Researcher: The target is an IscA/HesB family protein from Desulfatitalea: MLNVTDAAQERIARFFDDNEIKPIRVFMASRCGGSQMALALDSIHPDDATFEFAGIQYVVDKVFLELAQPIEIDFAGEGFKVTTALPSNGGCGGCGSSESCCS

The starting antibody Fv, numbered sequentially along each chain: VH: EVQLVESGGGLVQPGGSLRLSCAASGFTFSSGFMHWVRQAPGKGLEWVASIDLSDGSTSYADSVKGRFTISADTSKNTAYLQMNSLRAEDTAVYYCARSLGTGLTVTDDFVMAYWGQGTLVTVSS VL: DIQMTQSPSSLSASVGDRVTITCRASQSIYAPLAWYQQKPGSAPSLLIYSASSLQSGVPSRFSGSRSGTDFTLTISSLQPEDFATYYCQQYNDFDRLTFGQGTKVEIK

Predicted complex (target, then binder):
Amino acid sequence: MLNVTDAAQERIARFFDDNEIKPIRVFMASRCGGSQMALALDSIHPDDATFEFAGIQYVVDKVFLELAQPIEIDFAGEGFKVTTALPSNGGCGGCGSSESCCS
Amino acid sequence: EVQLVESGGGLVQPGGSLRLSCAASGFTFSSGFMHWVRQAPGKGLEWVASIDLSDGSTSYADSVKGRFTISADTSKNTAYLQMNSLRAEDTAVYYCARSLGTGLTVTDDFVMAYWGQGTLVTVSS
Amino acid sequence: DIQMTQSPSSLSASVGDRVTITCRASQSIYAPLAWYQQKPGSAPSLLIYSASSLQSGVPSRFSGSRSGTDFTLTISSLQPEDFATYYCQQYNDFDRLTFGQGTKVEIK
């Protein structure tokens, strides 16, 4: 199950006003020694589950989807927020100094 | 027009220090990422360090952790690479680069859309 | 670390040829892959991001695709100005960006 909020759909539609329409992939990226949900432009691949909202396609690997669902893409403030049923990764809390949270 | 100009390269002895500068123009130097990428003579590209201009968070390649420090001064539109405890294997052309910044996802902050001309660092006794 | 293996290391081709360069990731990275062109004596320039998205100002003869962990850069009709070394770069790991070793394209 993948949901894309109205706020996220609106922001994505504005992006594609100036850019070639392509599917949006939901996937797990690595950051700060852990994992983070992320978005990227991609094409549809054979092992994907596909979803459509307001004429825009969203893709996620079927195996990953089984582990991560429900997934929700939201937009709040100045950024996208992607939530998942997978556990939160250890974050770099309190990185407000010259010290790197990832070093 | 986005422009990046590196400076501060030169010849330095092993164990020495050098500070590289990357002067930026043609964009707002308050958000997005800056990167340093190096290329040893006749070799490929190697990522060195990144900084998020919005909050100052940094990351480093394992080969330079503890020896190099990336920083930025937004009032001067300049990023820096402080290189300490230099080794012969640090000999390279050092490029600064600016993220793509499509506005869609944070992943595009790790794509190097704009590059400077590079500055040569030679570590030799 | 995610390793990127490019092939071939070098190739020679004629103007007008279709050229393909491949890059294989050591693990699944999905779309976060970029292609760069570096001409002799110059800095790299971005060609492709997100595996298949063309950077603004890049000629349409360049295209990118992926199948699993295999990524391909294609030049549909090679031009004299395409003599360069090409690098792929993964950015699935935000804290450990890695490049392929490069592919040198020589014009016959």

Modeller: All structures and binding outcomes here are computed predictions, not measurements.

Researcher: Does light A31R weaken or strengthen the grip on the target?

Modeller: It greatly weakens the predicted grip. This CDR-L1 alanine rests against target D42. Arginine could in principle pair with that acid, but no reliable binding pose emerges, perhaps for lack of room.

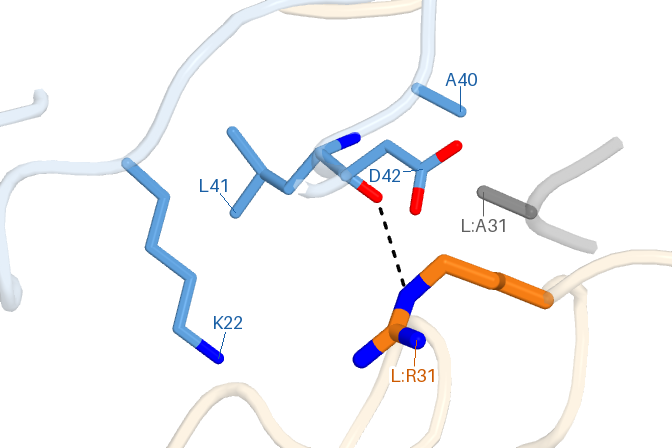
Light A31R near target L41 and D42, with the old side chain gray, the new one orange and the target blue. Each close-up shows one of several predicted models, with close polar atoms joined by dashes; the description keeps to bonds found in a majority of the models.

Researcher: Do heavy F33Y, heavy T102K and light S50F weaken the interaction?

Modeller: Yes, severely, in the prediction. Heavy T102 originally touches target F15 and light S50 touches target L41, while heavy F33 has no steady partner. The variant cannot be placed confidently, and no single mutation can be blamed.

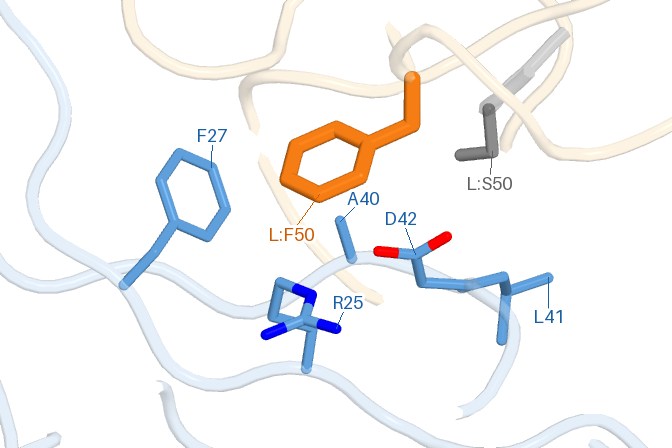
Light S50F near target A40, L41 and D42.

Researcher: Is the variant with heavy T105L, light S50W and light F94L stronger, weaker or unchanged?

Modeller: Much weaker, as modelled, with no dependable pose. Leucine lacks the hydroxyl with which heavy T105 bonds to the target L39 backbone. Tryptophan might also crowd target L41, and light 94 gives up the ring lying against target A29 and R31.

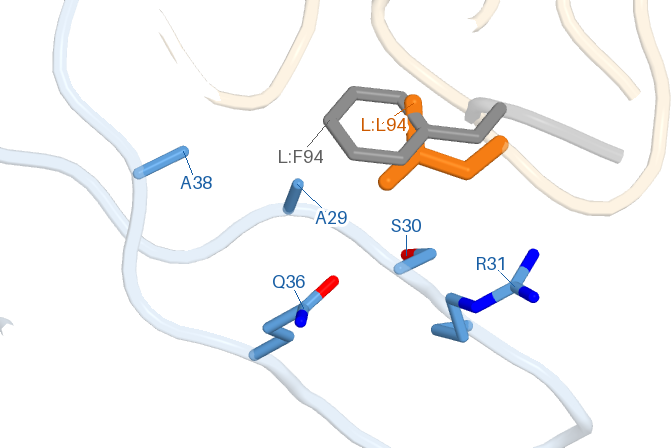
Light F94L near target A29, S30 and R31.

Researcher: With heavy F33L, heavy S57Y and light A31I, is binding tightened or loosened?

Modeller: Greatly loosened, by the look of the prediction, and the pose is uncertain. The two heavy positions start with little target contact. Enlarging light A31 beside target D42 is again a suspect.

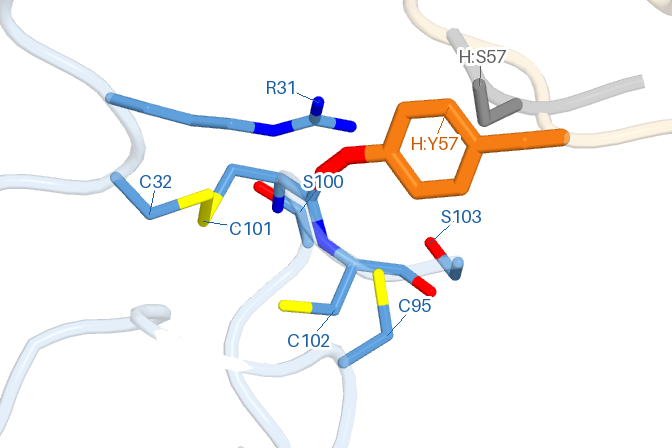
Heavy S57Y near target R31, C101 and C102.

Researcher: Does the variant with heavy L104K, light A31P and light S53I bind less well than the template, the best design so far?

Modeller: Yes, it is predicted to bind far less well, with no convincing pose. Heavy L104 in CDR-H3 sits among target F15, L41 and F80, a hydrophobic patch where burying a charge is probably costly. Proline could also distort CDR-L1, while light S53 only grazes target K22 and L41.

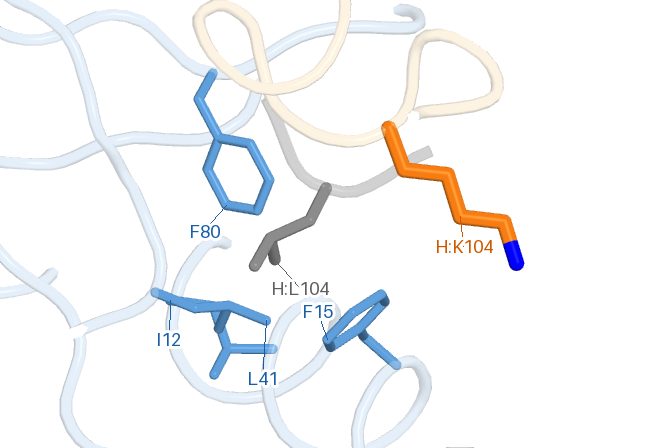
Heavy L104K near target I12, F15, L41 and F80.

Researcher: Does light A31N strengthen the grip or weaken it?

Modeller: It sharply weakens the computed grip, leaving the pose unresolved. Even this modest polar side chain fares badly, suggesting that the space against target D42 suits something as small as alanine. The starting design remains the template.

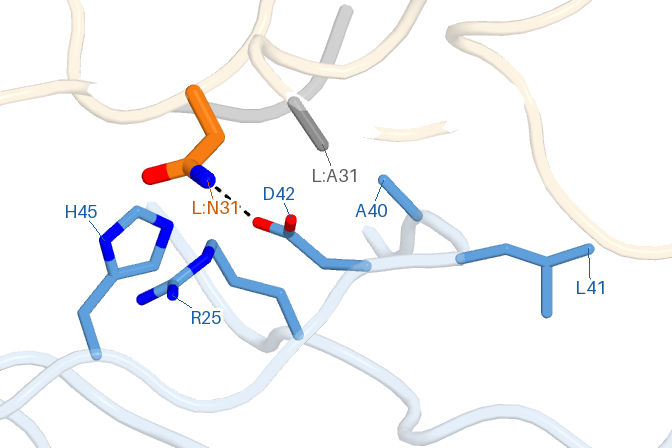
Light A31N near target R25, D42 and H45.

Researcher: Does light N92W weaken the interaction?

Modeller: No, the predicted interaction tightens. In CDR-L3, asparagine offers only a backbone hydrogen bond with target S30. Tryptophan keeps it, bonds to the target M28 backbone and lies across target F27, A29 and S30. Covering this strand apparently outweighs the lost contact between light Y30 and target D61. This variant becomes the template.

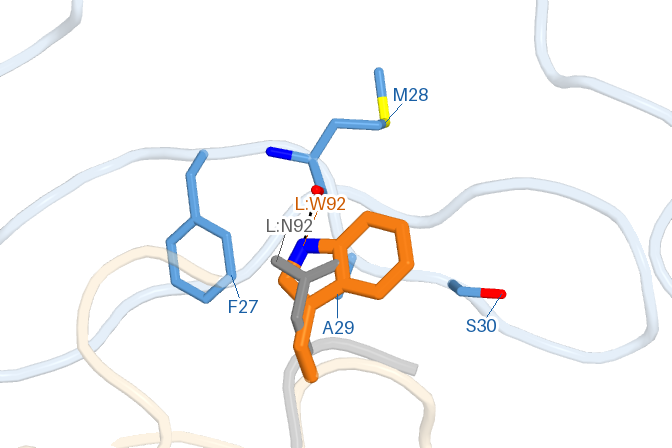
Light N92W near target F27, M28, A29 and S30.

Researcher: How would you class heavy S57L with light P32Y and F94W: stronger, weaker or no change?

Modeller: A far weaker binder is expected, with no trustworthy placement. Light P32 already meets target F27, and light F94 meets target A29 and R31, so bigger rings may not fit. Heavy S57 only brushes the target.

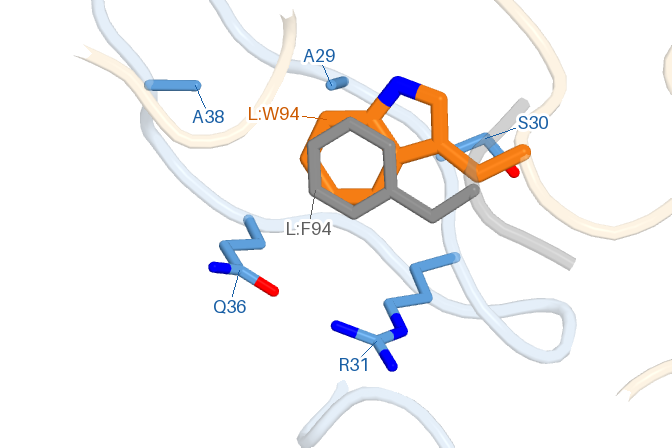
Light F94W near target A29, S30 and R31.

Researcher: Do heavy S59G, heavy T102K and light D93E tighten or loosen binding?

Modeller: They loosen modelled binding drastically, and the pose is in doubt. Heavy S59 has no regular partner, but heavy T102 leans on target F15 and light D93 on target S30. Longer, charged side chains might disturb either contact.

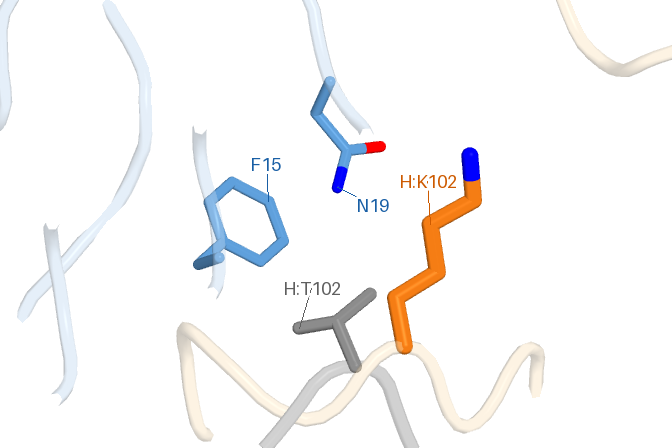
Heavy T102K near target F15 and N19.

Researcher: Does the heavy D108E variant bind less well than the template?

Modeller: No, about as well, by prediction. Neither acid makes lasting contact with the target from this CDR-H3 position, which may be why the extra length matters little. The template stays.

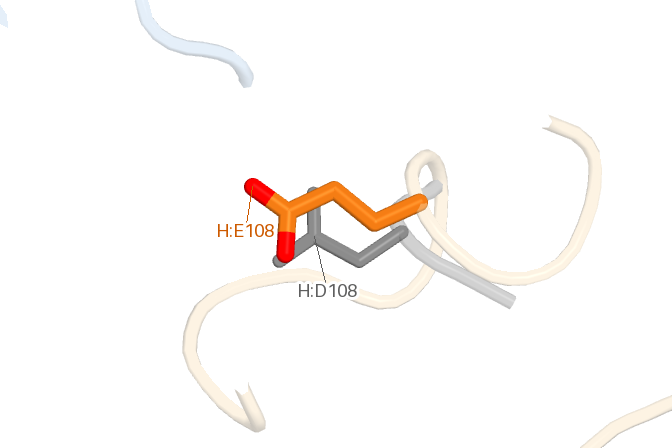
Heavy D108E, with no target residue close enough to draw.

Researcher: Do heavy G101E, heavy D109N and light P32A weaken or strengthen the grip?

Modeller: They weaken the expected grip greatly, and no clear pose appears. Neither heavy residue consistently touches the target here, whereas light P32 sits against target F27. Alanine could cost both that packing and the loop's rigidity, though its effect is not isolated.

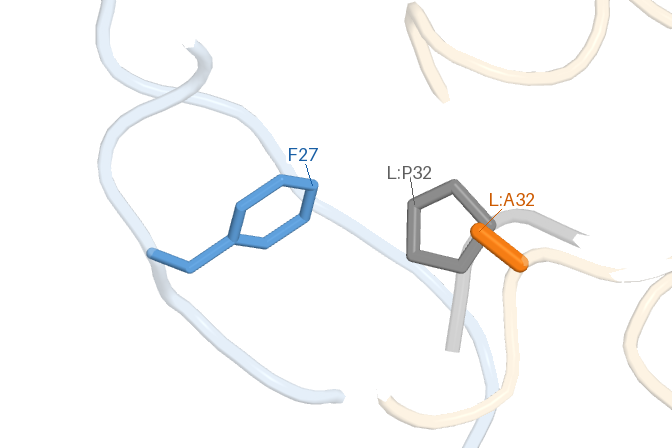
Light P32A near target F27.

Researcher: Is the interaction weakened by heavy D108E, light S50D and light F94G?

Modeller: No, the computed interaction tightens. Light D50 in CDR-L2 keeps serine's packing on target L41 and its hydrogen bond to that residue's backbone, and also reaches target A40. Light G94 loses the ring contacts with target A29 and R31 but retains the backbone bond with target S30. Meanwhile, heavy F110 gains contact with target R31, and light D95 with target C32, perhaps because removing the ring makes room. Heavy D108E is neutral alone, so the light mutations are likelier contributors. All three enter the template.

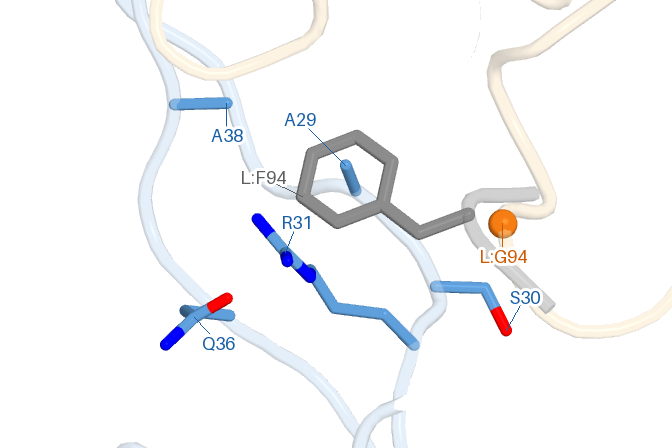
Light F94G near target A29, S30 and R31.

Researcher: Does light S53D make a stronger binder, a weaker one or no difference?

Modeller: A much weaker one, in the prediction. Serine scarcely reaches target K22 and L41. Aspartate contacts both and forms a salt bridge with that lysine, but light S52 loses its hydrogen bond to it. These contacts do not explain so large a drop, though repulsion from nearby light D50 might contribute.

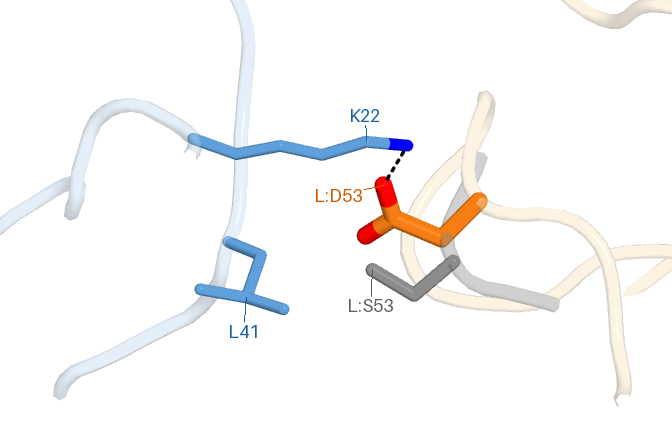
Light S53D near target K22 and L41.

Researcher: With heavy F33W, G101E and F110Y, is binding tightened or loosened?

Modeller: Tightened, going by the prediction. Heavy Y110 still lies against target R31 and adds a hydrogen bond to it, as a ring bearing a hydroxyl can. Heavy W33, like the phenylalanine before it, only skims that arginine, and heavy 101 still has no steady partner. Tyrosine is the plausible cause, but no variant tests it alone. All three are carried into the template.

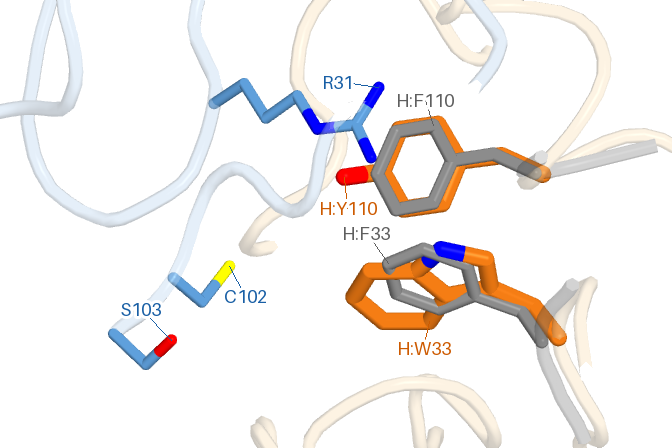
Heavy F110Y and F33W near target R31, C102 and S103.

Researcher: Does the variant with heavy Y110F, light W92Q and light G94F bind less well than the template?

Modeller: Yes, far less well, as modelled. Light Q92 preserves the hydrogen bonds and the target F27 contact but no longer covers target A29 and S30. The restored light F94 meets target A29 and R31, while heavy 110 and D109 lose their hold on that arginine. The pose shifts, and new contacts from heavy L104 and T107 apparently cannot compensate.

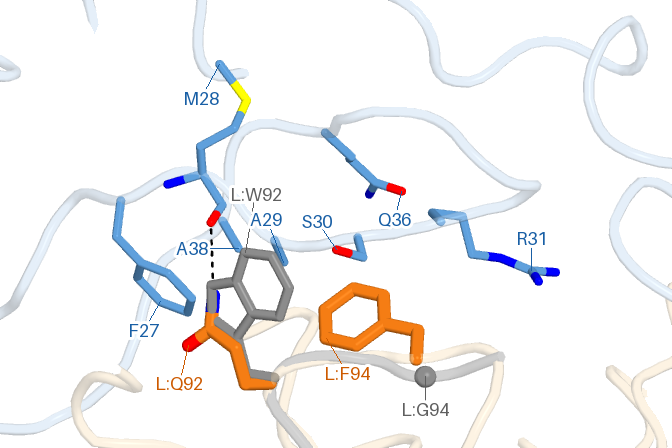
Light W92Q and G94F near target F27, M28, A29, S30 and R31.

Researcher: Is the grip weakened or strengthened by heavy L104M, light G94K and light D95V?

Modeller: The predicted grip is much weakened. Methionine stays against target F15 and F80, trading target L41 for I12 and I24. Light K94 bonds to target Q36 but puts a positive charge beside target R31. Light V95 touches target C32 and C101 but lacks aspartate's bonds to the target C32 and G33 backbone. The pose moves, and heavy D109 and Y110 let go of target R31, possibly through that charge repulsion.

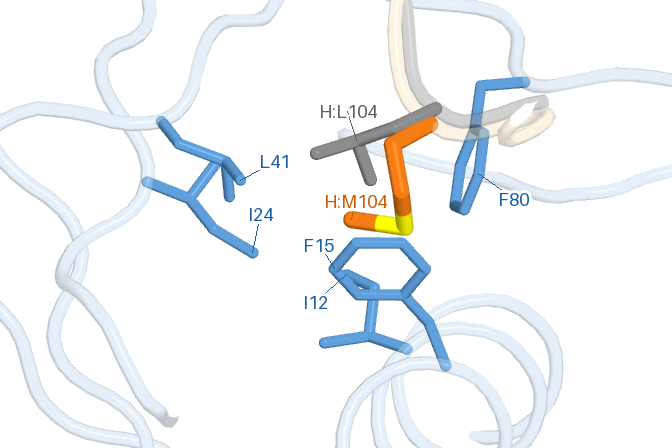
Heavy L104M near target I12, F15, I24, L41 and F80.

Researcher: Do heavy D55Y, heavy G103D and light D50L weaken the interaction?

Modeller: Yes, the expected interaction is far weaker, with no credible pose. Leucine cannot make light D50's side-chain bond to the target L41 backbone. Heavy D55 adjoins target S100 and S103, and heavy G103 grazes target R11 and F80, so added bulk may hurt there too.

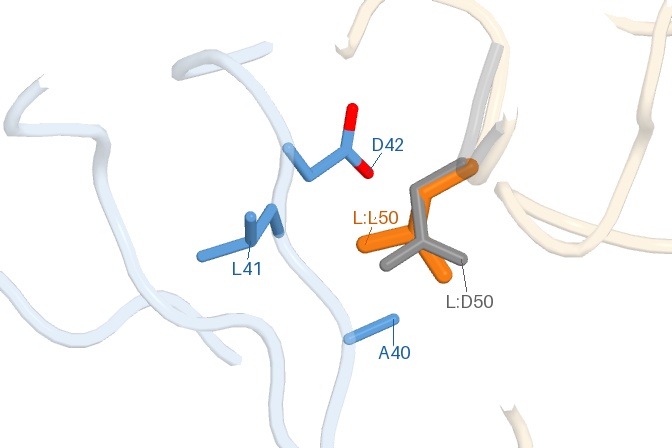
Light D50L, laid onto the earlier design's pose, near target A40, L41 and D42.

Researcher: Which design is best overall?

Modeller: The one carrying heavy F33W, G101E, D108E and F110Y with light S50D, N92W and F94G. It is predicted to bind far better than the start, with a confidently modelled interface.

Its sequence: VH: EVQLVESGGGLVQPGGSLRLSCAASGFTFSSGWMHWVRQAPGKGLEWVASIDLSDGSTSYADSVKGRFTISADTSKNTAYLQMNSLRAEDTAVYYCARSLETGLTVTEDYVMAYWGQGTLVTVSS VL: DIQMTQSPSSLSASVGDRVTITCRASQSIYAPLAWYQQKPGSAPSLLIYDASSLQSGVPSRFSGSRSGTDFTLTISSLQPEDFATYYCQQYWDGDRLTFGQGTKVEIK

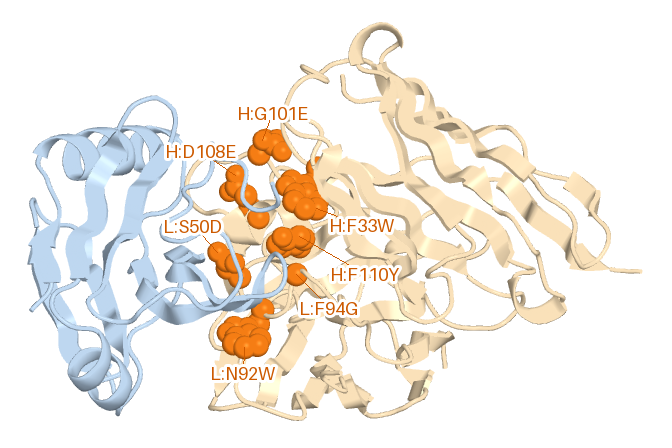
The final complex, with the target pale blue, the binder pale orange and side chains that differ from the start as orange spheres.

Researcher: What does this target want from a binder?

Modeller: The predictions favor tryptophan at light 92, covering the target strand from F27 to S30, with glycine at light 94 and aspartate at light 95. They favor holding target R31 with tyrosine at heavy 110 and a salt bridge from heavy D109. Hydrophobic heavy L104 suits target F15, L41 and F80, while polar heavy T105 and light D50 bond to the target backbone at L39 and L41.

They disfavor enlarging light A31 or putting aspartate at light 53. Less certainly, because those mutations come in groups, they also disfavor replacing light P32, bulky hydrophobic residues at light 50, and lysine at heavy 102, heavy 104 or light 94.